# Designing a minibinder against a Bacteroides ribosomal subunit interface protein

The binder covers a surface of the Bacteroides ribosomal subunit interface protein made of an exposed strand edge, a neighbouring hydrophobic patch and a loop. All structures and outcomes described here are computed, and none is measured.

Target sequence: MMEVGIHSINFEAREHLVNFVQEGVDKLERFYENIQKAEVFLKLKADPALNKEVGIRIHVPGTELYASKTCETFEEATDEVLEALIRQLKKYKARQVS

Starting binder, 81 residues: SEKEKEEIQKEIKPLITNAKELFEGDDFDFKPTEEFKKEAAKFFNIAFKKYEKYKSYMSKEQLEEFEYAKKLVKEYLKENQ

Predicted structure:
Amino acid sequence: MMEVGIHSINFEAREHLVNFVQEGVDKLERFYENIQKAEVFLKLKADPALNKEVGIRIHVPGTELYASKTCETFEEATDEVLEALIRQLKKYKARQVS
Amino acid sequence: SEKEKEEIQKEIKPLITNAKELFEGDDFDFKPTEEFKKEAAKFFNIAFKKYEKYKSYMSKEQLEEFEYAKKLVKEYLKENQ
């Protein structure tokens, strides 16, 4: 079972956002069942334009995988980061099999 | 100028949206800290001044939102120096 930690910087994340992020991260186990830990970093930036940054670090056997993105919403950034991590997980799995 | 107008719109839209999100009230999925709001308000104020000269590129509705959002930031700064 993957341990998930969600951290916010410069703001307090409310239930809907926390649940959205948690549900998204939980789906990573569908792509690789041996994820040990996921650490999510939600950061509100002072930039008036693009100011919602999401970074996600996942711990897999032997290494860590990381992606981050800044978007107009935390939800969009979360989805983008998860897509990037899924691509990294596929490469990680391919290297382990061969 | 049509390309310039589109480029300016891409910068103005998030300025308005983010200012309302941070300074209008707490009805969103997150609550910015007051420490963050004090720092951010200074950056927003500068940004609104920068785009004042592009009001002719705004629709009537967008201009109304621009002025509203600018007022939110100025009132915050006035009360939270």

Binder residues Asp29, Lys31 and Thr33 make backbone hydrogen bonds with target Arg14, Glu12 and Asn10, respectively. Binder Phe30 rests against target Phe11, Leu44, Lys52 and Phe74, while the binder's first two helices meet the target loop from Lys45 to Asn51. Each mutant is made from, and compared with, the current lead, initially this starting design.

## 1. P14E, F36Y, F43Q, F44L

Together, P14E, F36Y, F43Q and F44L are predicted to be very harmful. Binder Pro14 in helix 1 originally touches target Ala49, and the helix 2 phenylalanines cover target Asn10, Leu44, Lys45, Ala46 and Pro48. Added polarity may suit this surface poorly, but the mutant cannot be placed reliably, so its contacts are unknown.

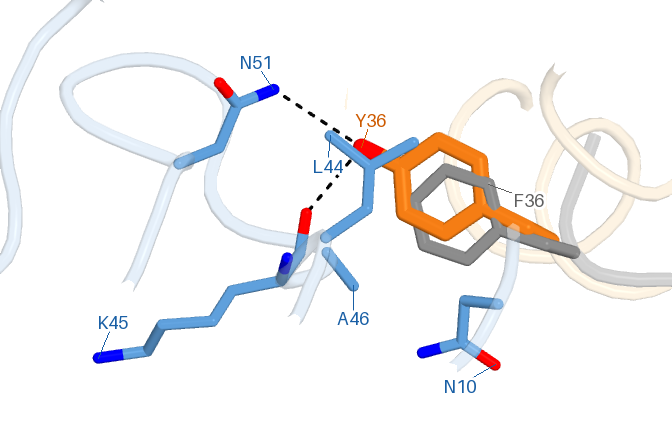
F36Y beside target Asn10, Leu44, Lys45 and Ala46, with the old side chain gray, the new one orange and target residues blue. Each close-up shows one of several predicted models, with close polar atoms joined by dashes; only those that persist from model to model count as bonds in the text.

## 2. F30L, K31L, F44V, A47R

Predicted binding is weaker with F30L, K31L, F44V and A47R. In the binder's strand, Leu30 no longer reaches target Lys52, although Leu31 adds packing against target Glu12 and Arg14. In helix 2, Val44 loses target Pro48, which Arg47 still touches. Hydrogen bonds to target Ala49 and His16 also disappear. The losses plausibly outweigh the gain.

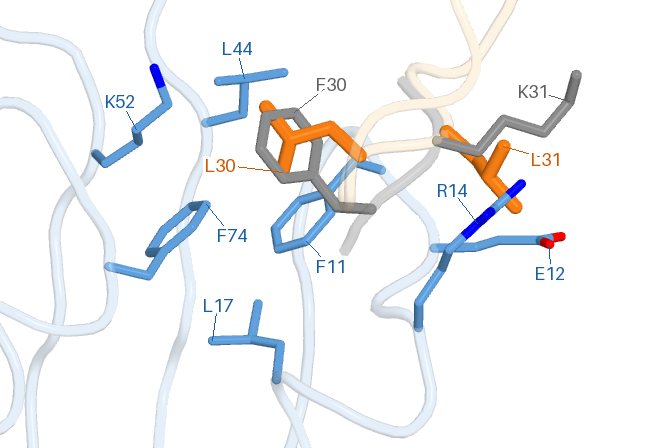
F30L and K31L with target Phe11, Glu12, Arg14, Leu44, Lys52 and Phe74.

## 3. E21D, D29W, P32E, F44T

The mutant carrying E21D, D29W, P32E and F44T ranks far lower. No dependable complex emerges. Shortening binder Glu21 could strain its salt bridge with target Lys52, while Glu32 and Thr44 bring polar groups to positions that lay against target Leu44 and Pro48.

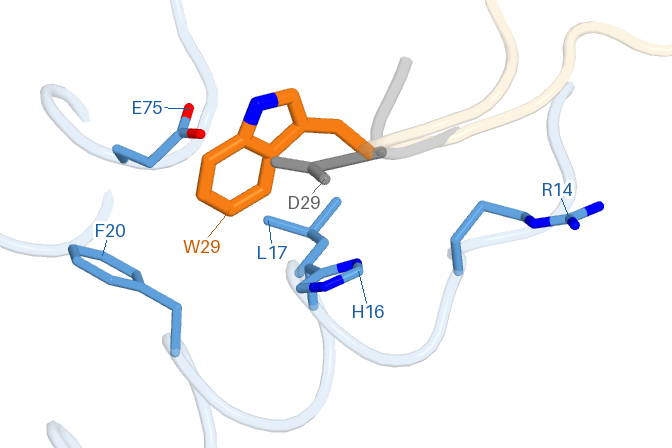
D29W near target Arg14, His16 and Glu75.

## 4. F30Y

F30Y alone is predicted to be harmless, ranking about level, and is not adopted. Binder Tyr30 meets target Phe11, Leu44, Lys52 and Phe74 just as phenylalanine does. The ring appears to do the work, with the hydroxyl merely tolerated.

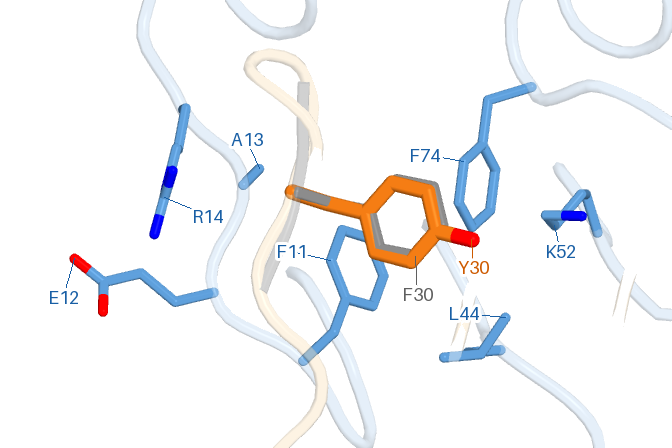
F30Y among target Phe11, Leu44, Lys52 and Phe74.

## 5. D29R, K31E, F36D, A40M

With D29R, K31E, F36D and A40M, predicted binding is much weaker. The charge reversals at binder positions 29 and 31 look complementary to target Glu75 and Arg14, yet the mutant's placement is uncertain. One possible cost is Asp36: burying a carboxylate against target Leu44 would strip away its water.

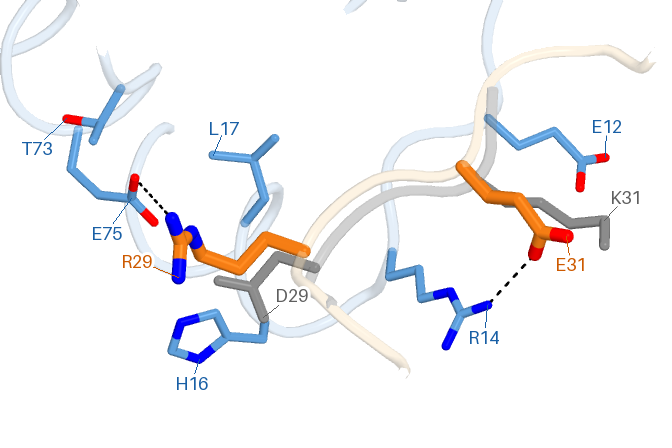
D29R and K31E near target Glu12, Arg14, His16 and Glu75.

## 6. F36L

F36L alone is predicted to be very helpful, and this mutant becomes the current lead. Leu36, in binder helix 2, keeps the ring's target partners: Asn10, Leu44, Lys45 and Ala46. The gains lie nearby. Binder Thr33 adds a hydrogen bond to the backbone of target Asn10, and binder Glu39 and Phe43 reach target Ala46 and Pro48, respectively. A smaller side chain that is still hydrophobic may let the helix settle more snugly.

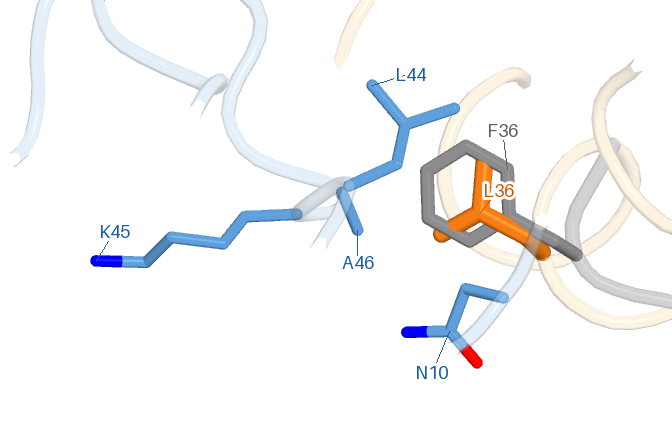
F36L against target Asn10, Leu44, Lys45 and Ala46.

## 7. K31N, L36I, E39R, A40I

The combination K31N, L36I, E39R and A40I ranks lower. Binder Asn31 preserves the strand pairing, and Ile40 extends to target Asp47 and Pro48. However, binder Ile36, Arg39 and Ala47 lose target Lys45, Ala46 and Pro48, respectively. Isoleucine branches closer to the backbone than leucine and may fill position 36 less well.

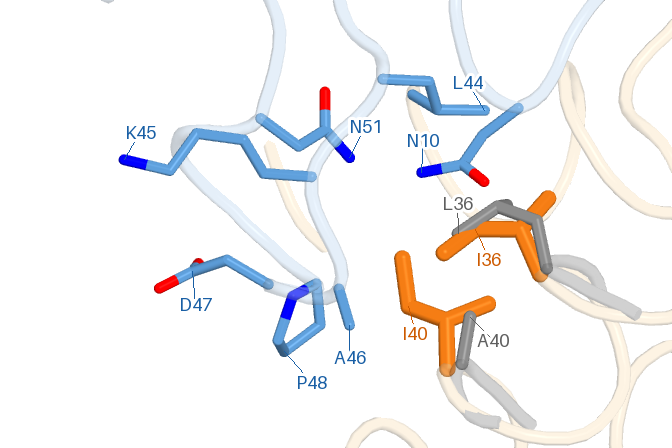
L36I and A40I beside target Asn10 and Leu44 through Pro48.

## 8. N18D, F30Y, L36I, A40L

N18D, F30Y, L36I and A40L make predicted binding far weaker. The model offers no trustworthy arrangement. Since Tyr30 is tolerated in the starting design, suspicion falls on the other substitutions. In particular, binder Asn18 hydrogen-bonds to the backbone of target Pro48 and Ala49, and aspartate lacks its amide donor.

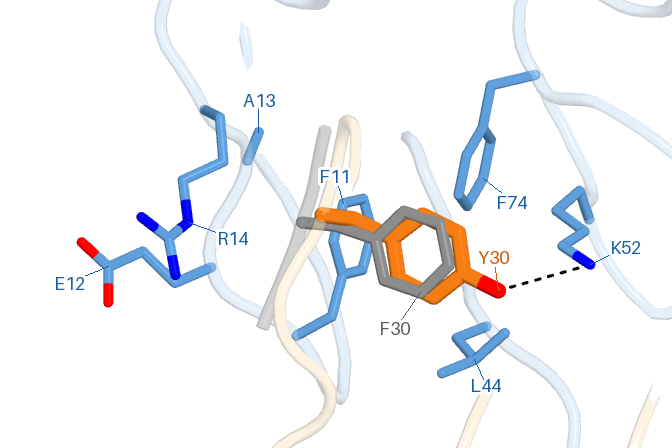
F30Y with target Phe11, Leu44, Lys52 and Phe74 around it.

## 9. L15Y, N18L, L22E, D29E

As a set, L15Y, N18L, L22E and D29E are predicted to be very harmful. The bound geometry is unresolved. Binder Leu18 cannot supply asparagine's side-chain hydrogen bonds. Leu15 and Leu22 in binder helix 1 only graze the target, so replacing them might instead disturb the binder's own packing.

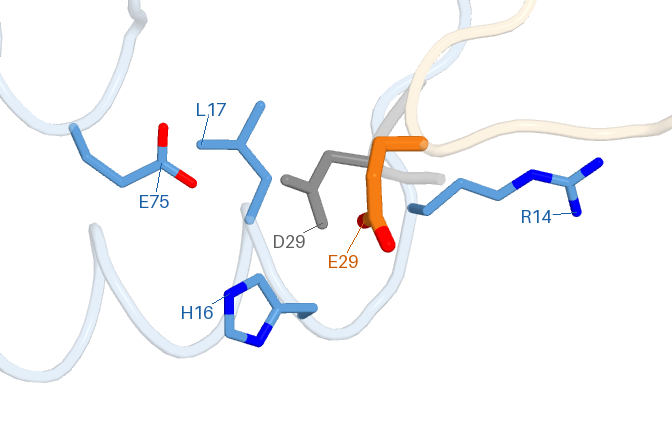
D29E beside target Arg14, His16, Leu17 and Glu75.

## 10. N18W, D29E, T33D, L36V

The mutant with N18W, D29E, T33D and L36V ranks far lower. Binder Trp18 spreads across the target loop and hydrogen-bonds to the Ala46 backbone, giving up the bonds to Pro48 and Ala49. Binder Asp33 shifts a hydrogen bond from target Asn10 to Phe11, Val36 misses target Lys45, and binder Phe44 and Ala47 leave target Pro48. The bulky indole may gain its contacts by displacing helix 2.

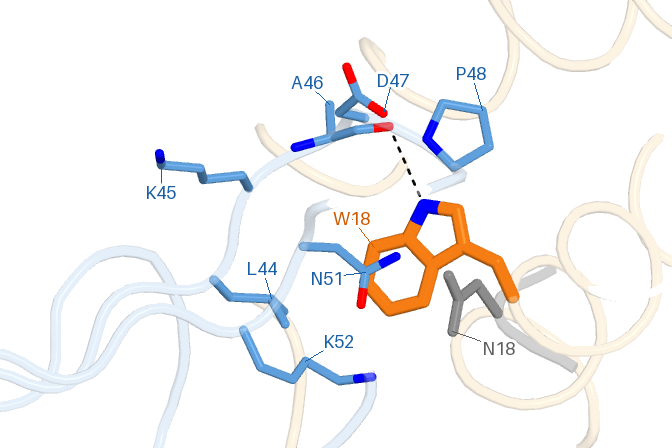
N18W with target Leu44, Ala46, Pro48, Asn51 and Lys52.

## 11. K31V, F43H, Y57K, E79K

Predicted binding is stronger with K31V, F43H, Y57K and E79K, and all four join Leu36 in the current lead. Binder Val31 retains the backbone bond to target Glu12 and adds packing against target Arg14. Valine favors strands and removes a positive charge near that arginine, which could explain the gain, although no mutant isolates it. Binder His43 still touches target Ala46 and Pro48, while Lys57 in a binder loop and Lys79 in helix 3 make no lasting contact.

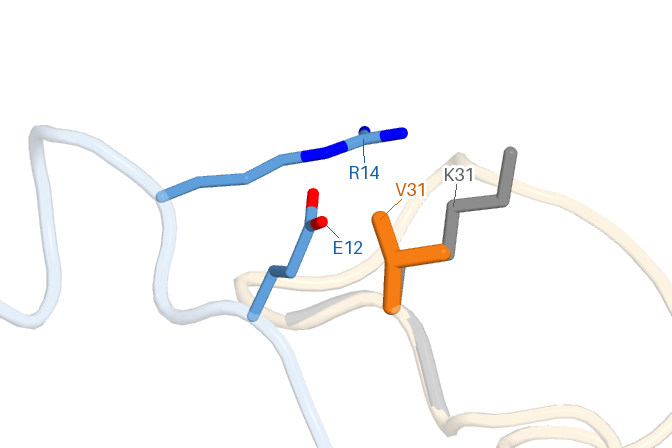
K31V next to target Glu12 and Arg14.

## 12. F30L, T33L, E39N, H43F

Combining F30L, T33L, E39N and H43F is predicted to be very harmful. Without a credible complex, we can only reason from the current lead: binder Leu30 removes the ring from the hydrophobic patch, and Leu33 removes the hydroxyl that bonds to target Asn10.

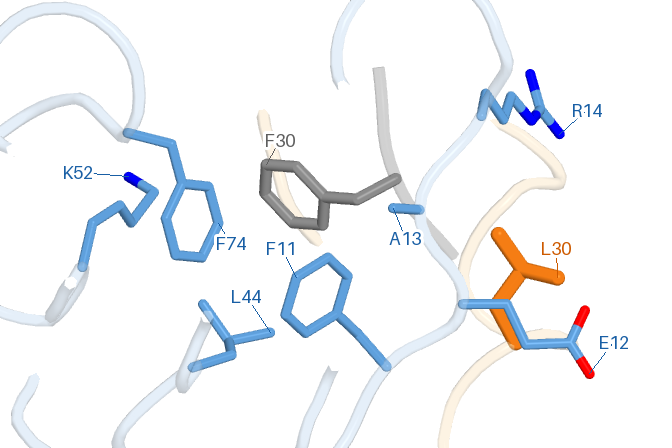
F30L, with the mutant laid onto the earlier design's pose, among target Phe11, Leu44, Lys52 and Phe74.

## 13. P14H, F28D, F30L, A40G

P14H, F28D, F30L and A40G give a mutant that ranks lower. Binder His14 trades target Ala49 for a hydrogen bond and packing with target Glu72, while Asp28 only brushes target Arg14. Binder Leu30 again loses target Lys52, and Gly40 scarcely reaches target Ala46. Thinner packing is a likely cost, and glycine may also loosen helix 2.

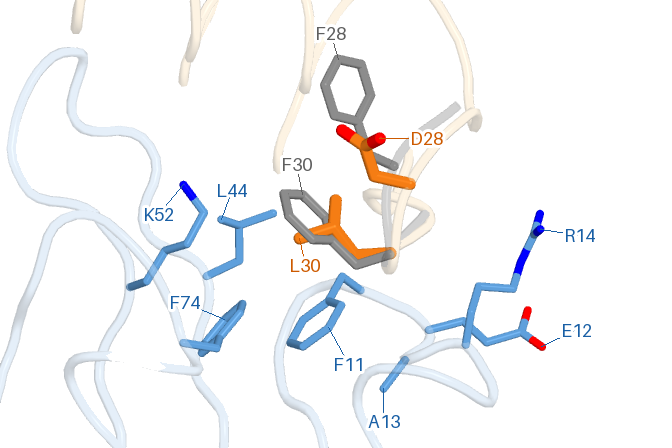
F30L and F28D near target Phe11, Arg14, Leu44, Lys52 and Phe74.

## 14. N18Q, F28W, P32L, H43F

After N18Q, F28W, P32L and H43F, predicted binding is much weaker. The new contacts cannot be assigned. In the current lead, binder Asn18 bonds to target Lys52 as well as the loop backbone, and Pro32 rests on target Leu44. Glutamine keeps the amide, but its extra length may misplace it.

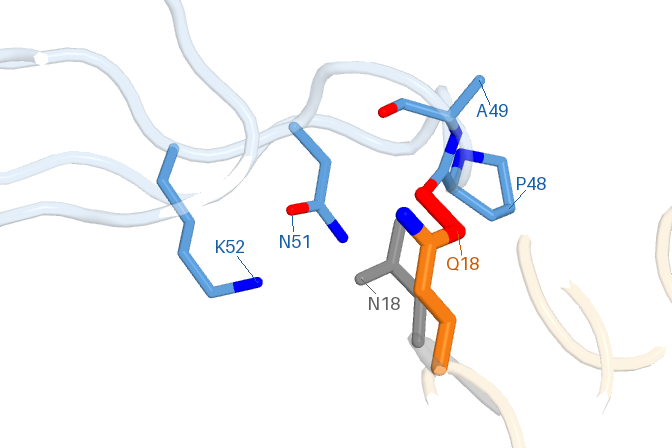
N18Q beside target Pro48, Ala49, Asn51 and Lys52.

## 15. H43E

H43E leaves predicted binding about unchanged and is not carried forward. Binder Glu43 keeps contact with target Pro48 but loses Ala46, suggesting that this helix 2 position is fairly permissive.

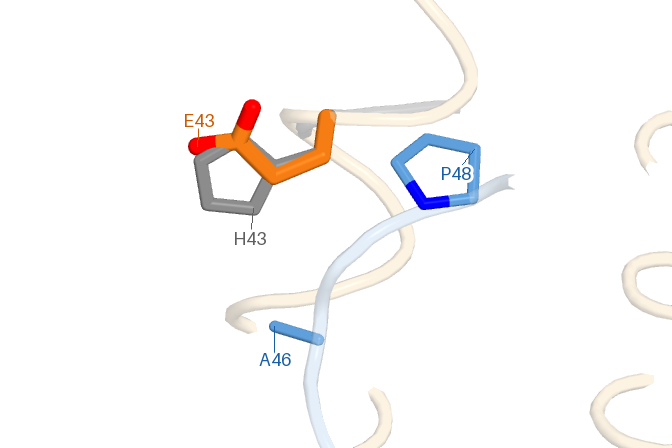
H43E with target Ala46 and Pro48.

## 16. E21Y, F30W, P32L, L36V

With E21Y, F30W, P32L and L36V, the design ranks far lower. It finds no convincing position on the target. Binder Tyr21 cannot form the salt bridge to target Lys52, and the other substitutions all reshape side chains around target Leu44, so no single cause can be picked out.

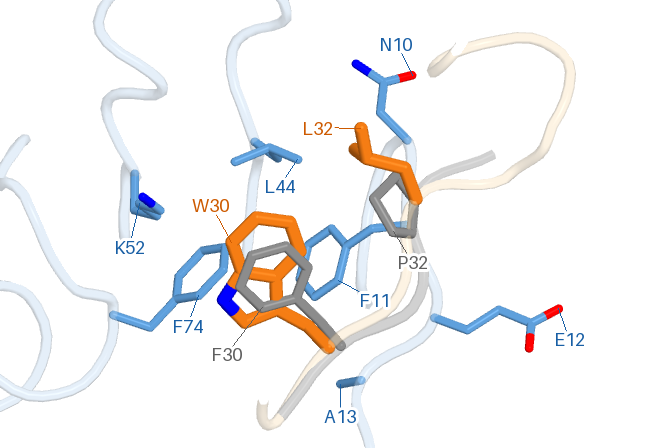
F30W and P32L near target Asn10, Phe11, Leu44, Lys52 and Phe74.

## 17. V31K, L36F, F44L, K79E

V31K, L36F, F44L and K79E are together predicted to be very harmful. Binder Lys31 loses the packing against target Arg14, while binder Leu44 still meets target Pro48. Phe36 keeps its own partners, but binder Thr33 loses its extra bond to target Asn10, and binder Ala40 and His43 lose target Ala46 and Pro48, respectively. This roughly mirrors mutant 6, supporting the idea that leucine helps its neighbours fit.

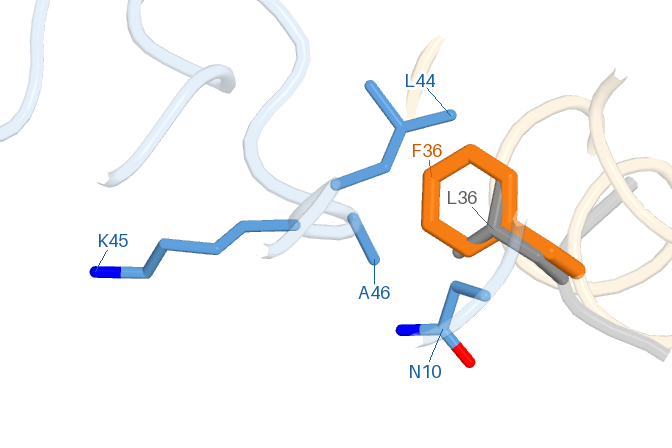
L36F against target Asn10, Leu44, Lys45 and Ala46.

## What this target wants from a binder

The best design is mutant 11, carrying K31V, F36L, F43H, Y57K and E79K. It ranks far higher than the start, and its interface is confidently predicted.

Final sequence: SEKEKEEIQKEIKPLITNAKELFEGDDFDFVPTEELKKEAAKHFNIAFKKYEKYKSKMSKEQLEEFEYAKKLVKEYLKKNQ

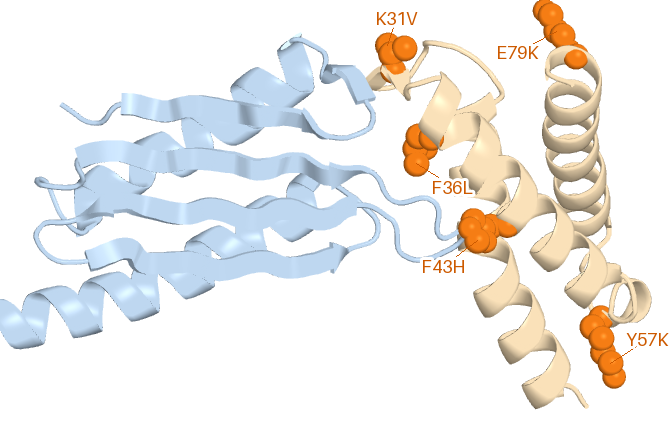
The whole final complex, with the target pale blue, the binder pale orange and side chains that differ from the start as orange spheres.

The predictions favor a binder strand paired with the target backbone through positions 29, 31 and 33, with valine at 31 and threonine at 33. Position 30 suits phenylalanine or tyrosine against the hydrophobic patch, with Pro32 alongside. The clearest preference, isolated by a single substitution, is leucine over phenylalanine at binder position 36.

On the binder helices, the predictions favor keeping Asn18 for hydrogen bonds to the target loop, Glu21 opposite target Lys52, Ala40 against target Ala46 and Phe44 against target Pro48. Position 43 allows more variety.

They disfavor leucine at 30, polar or beta-branched residues at 36, smaller residues at 44 and replacement of Asn18. These cautions are less certain, because each comes from mutants carrying several substitutions.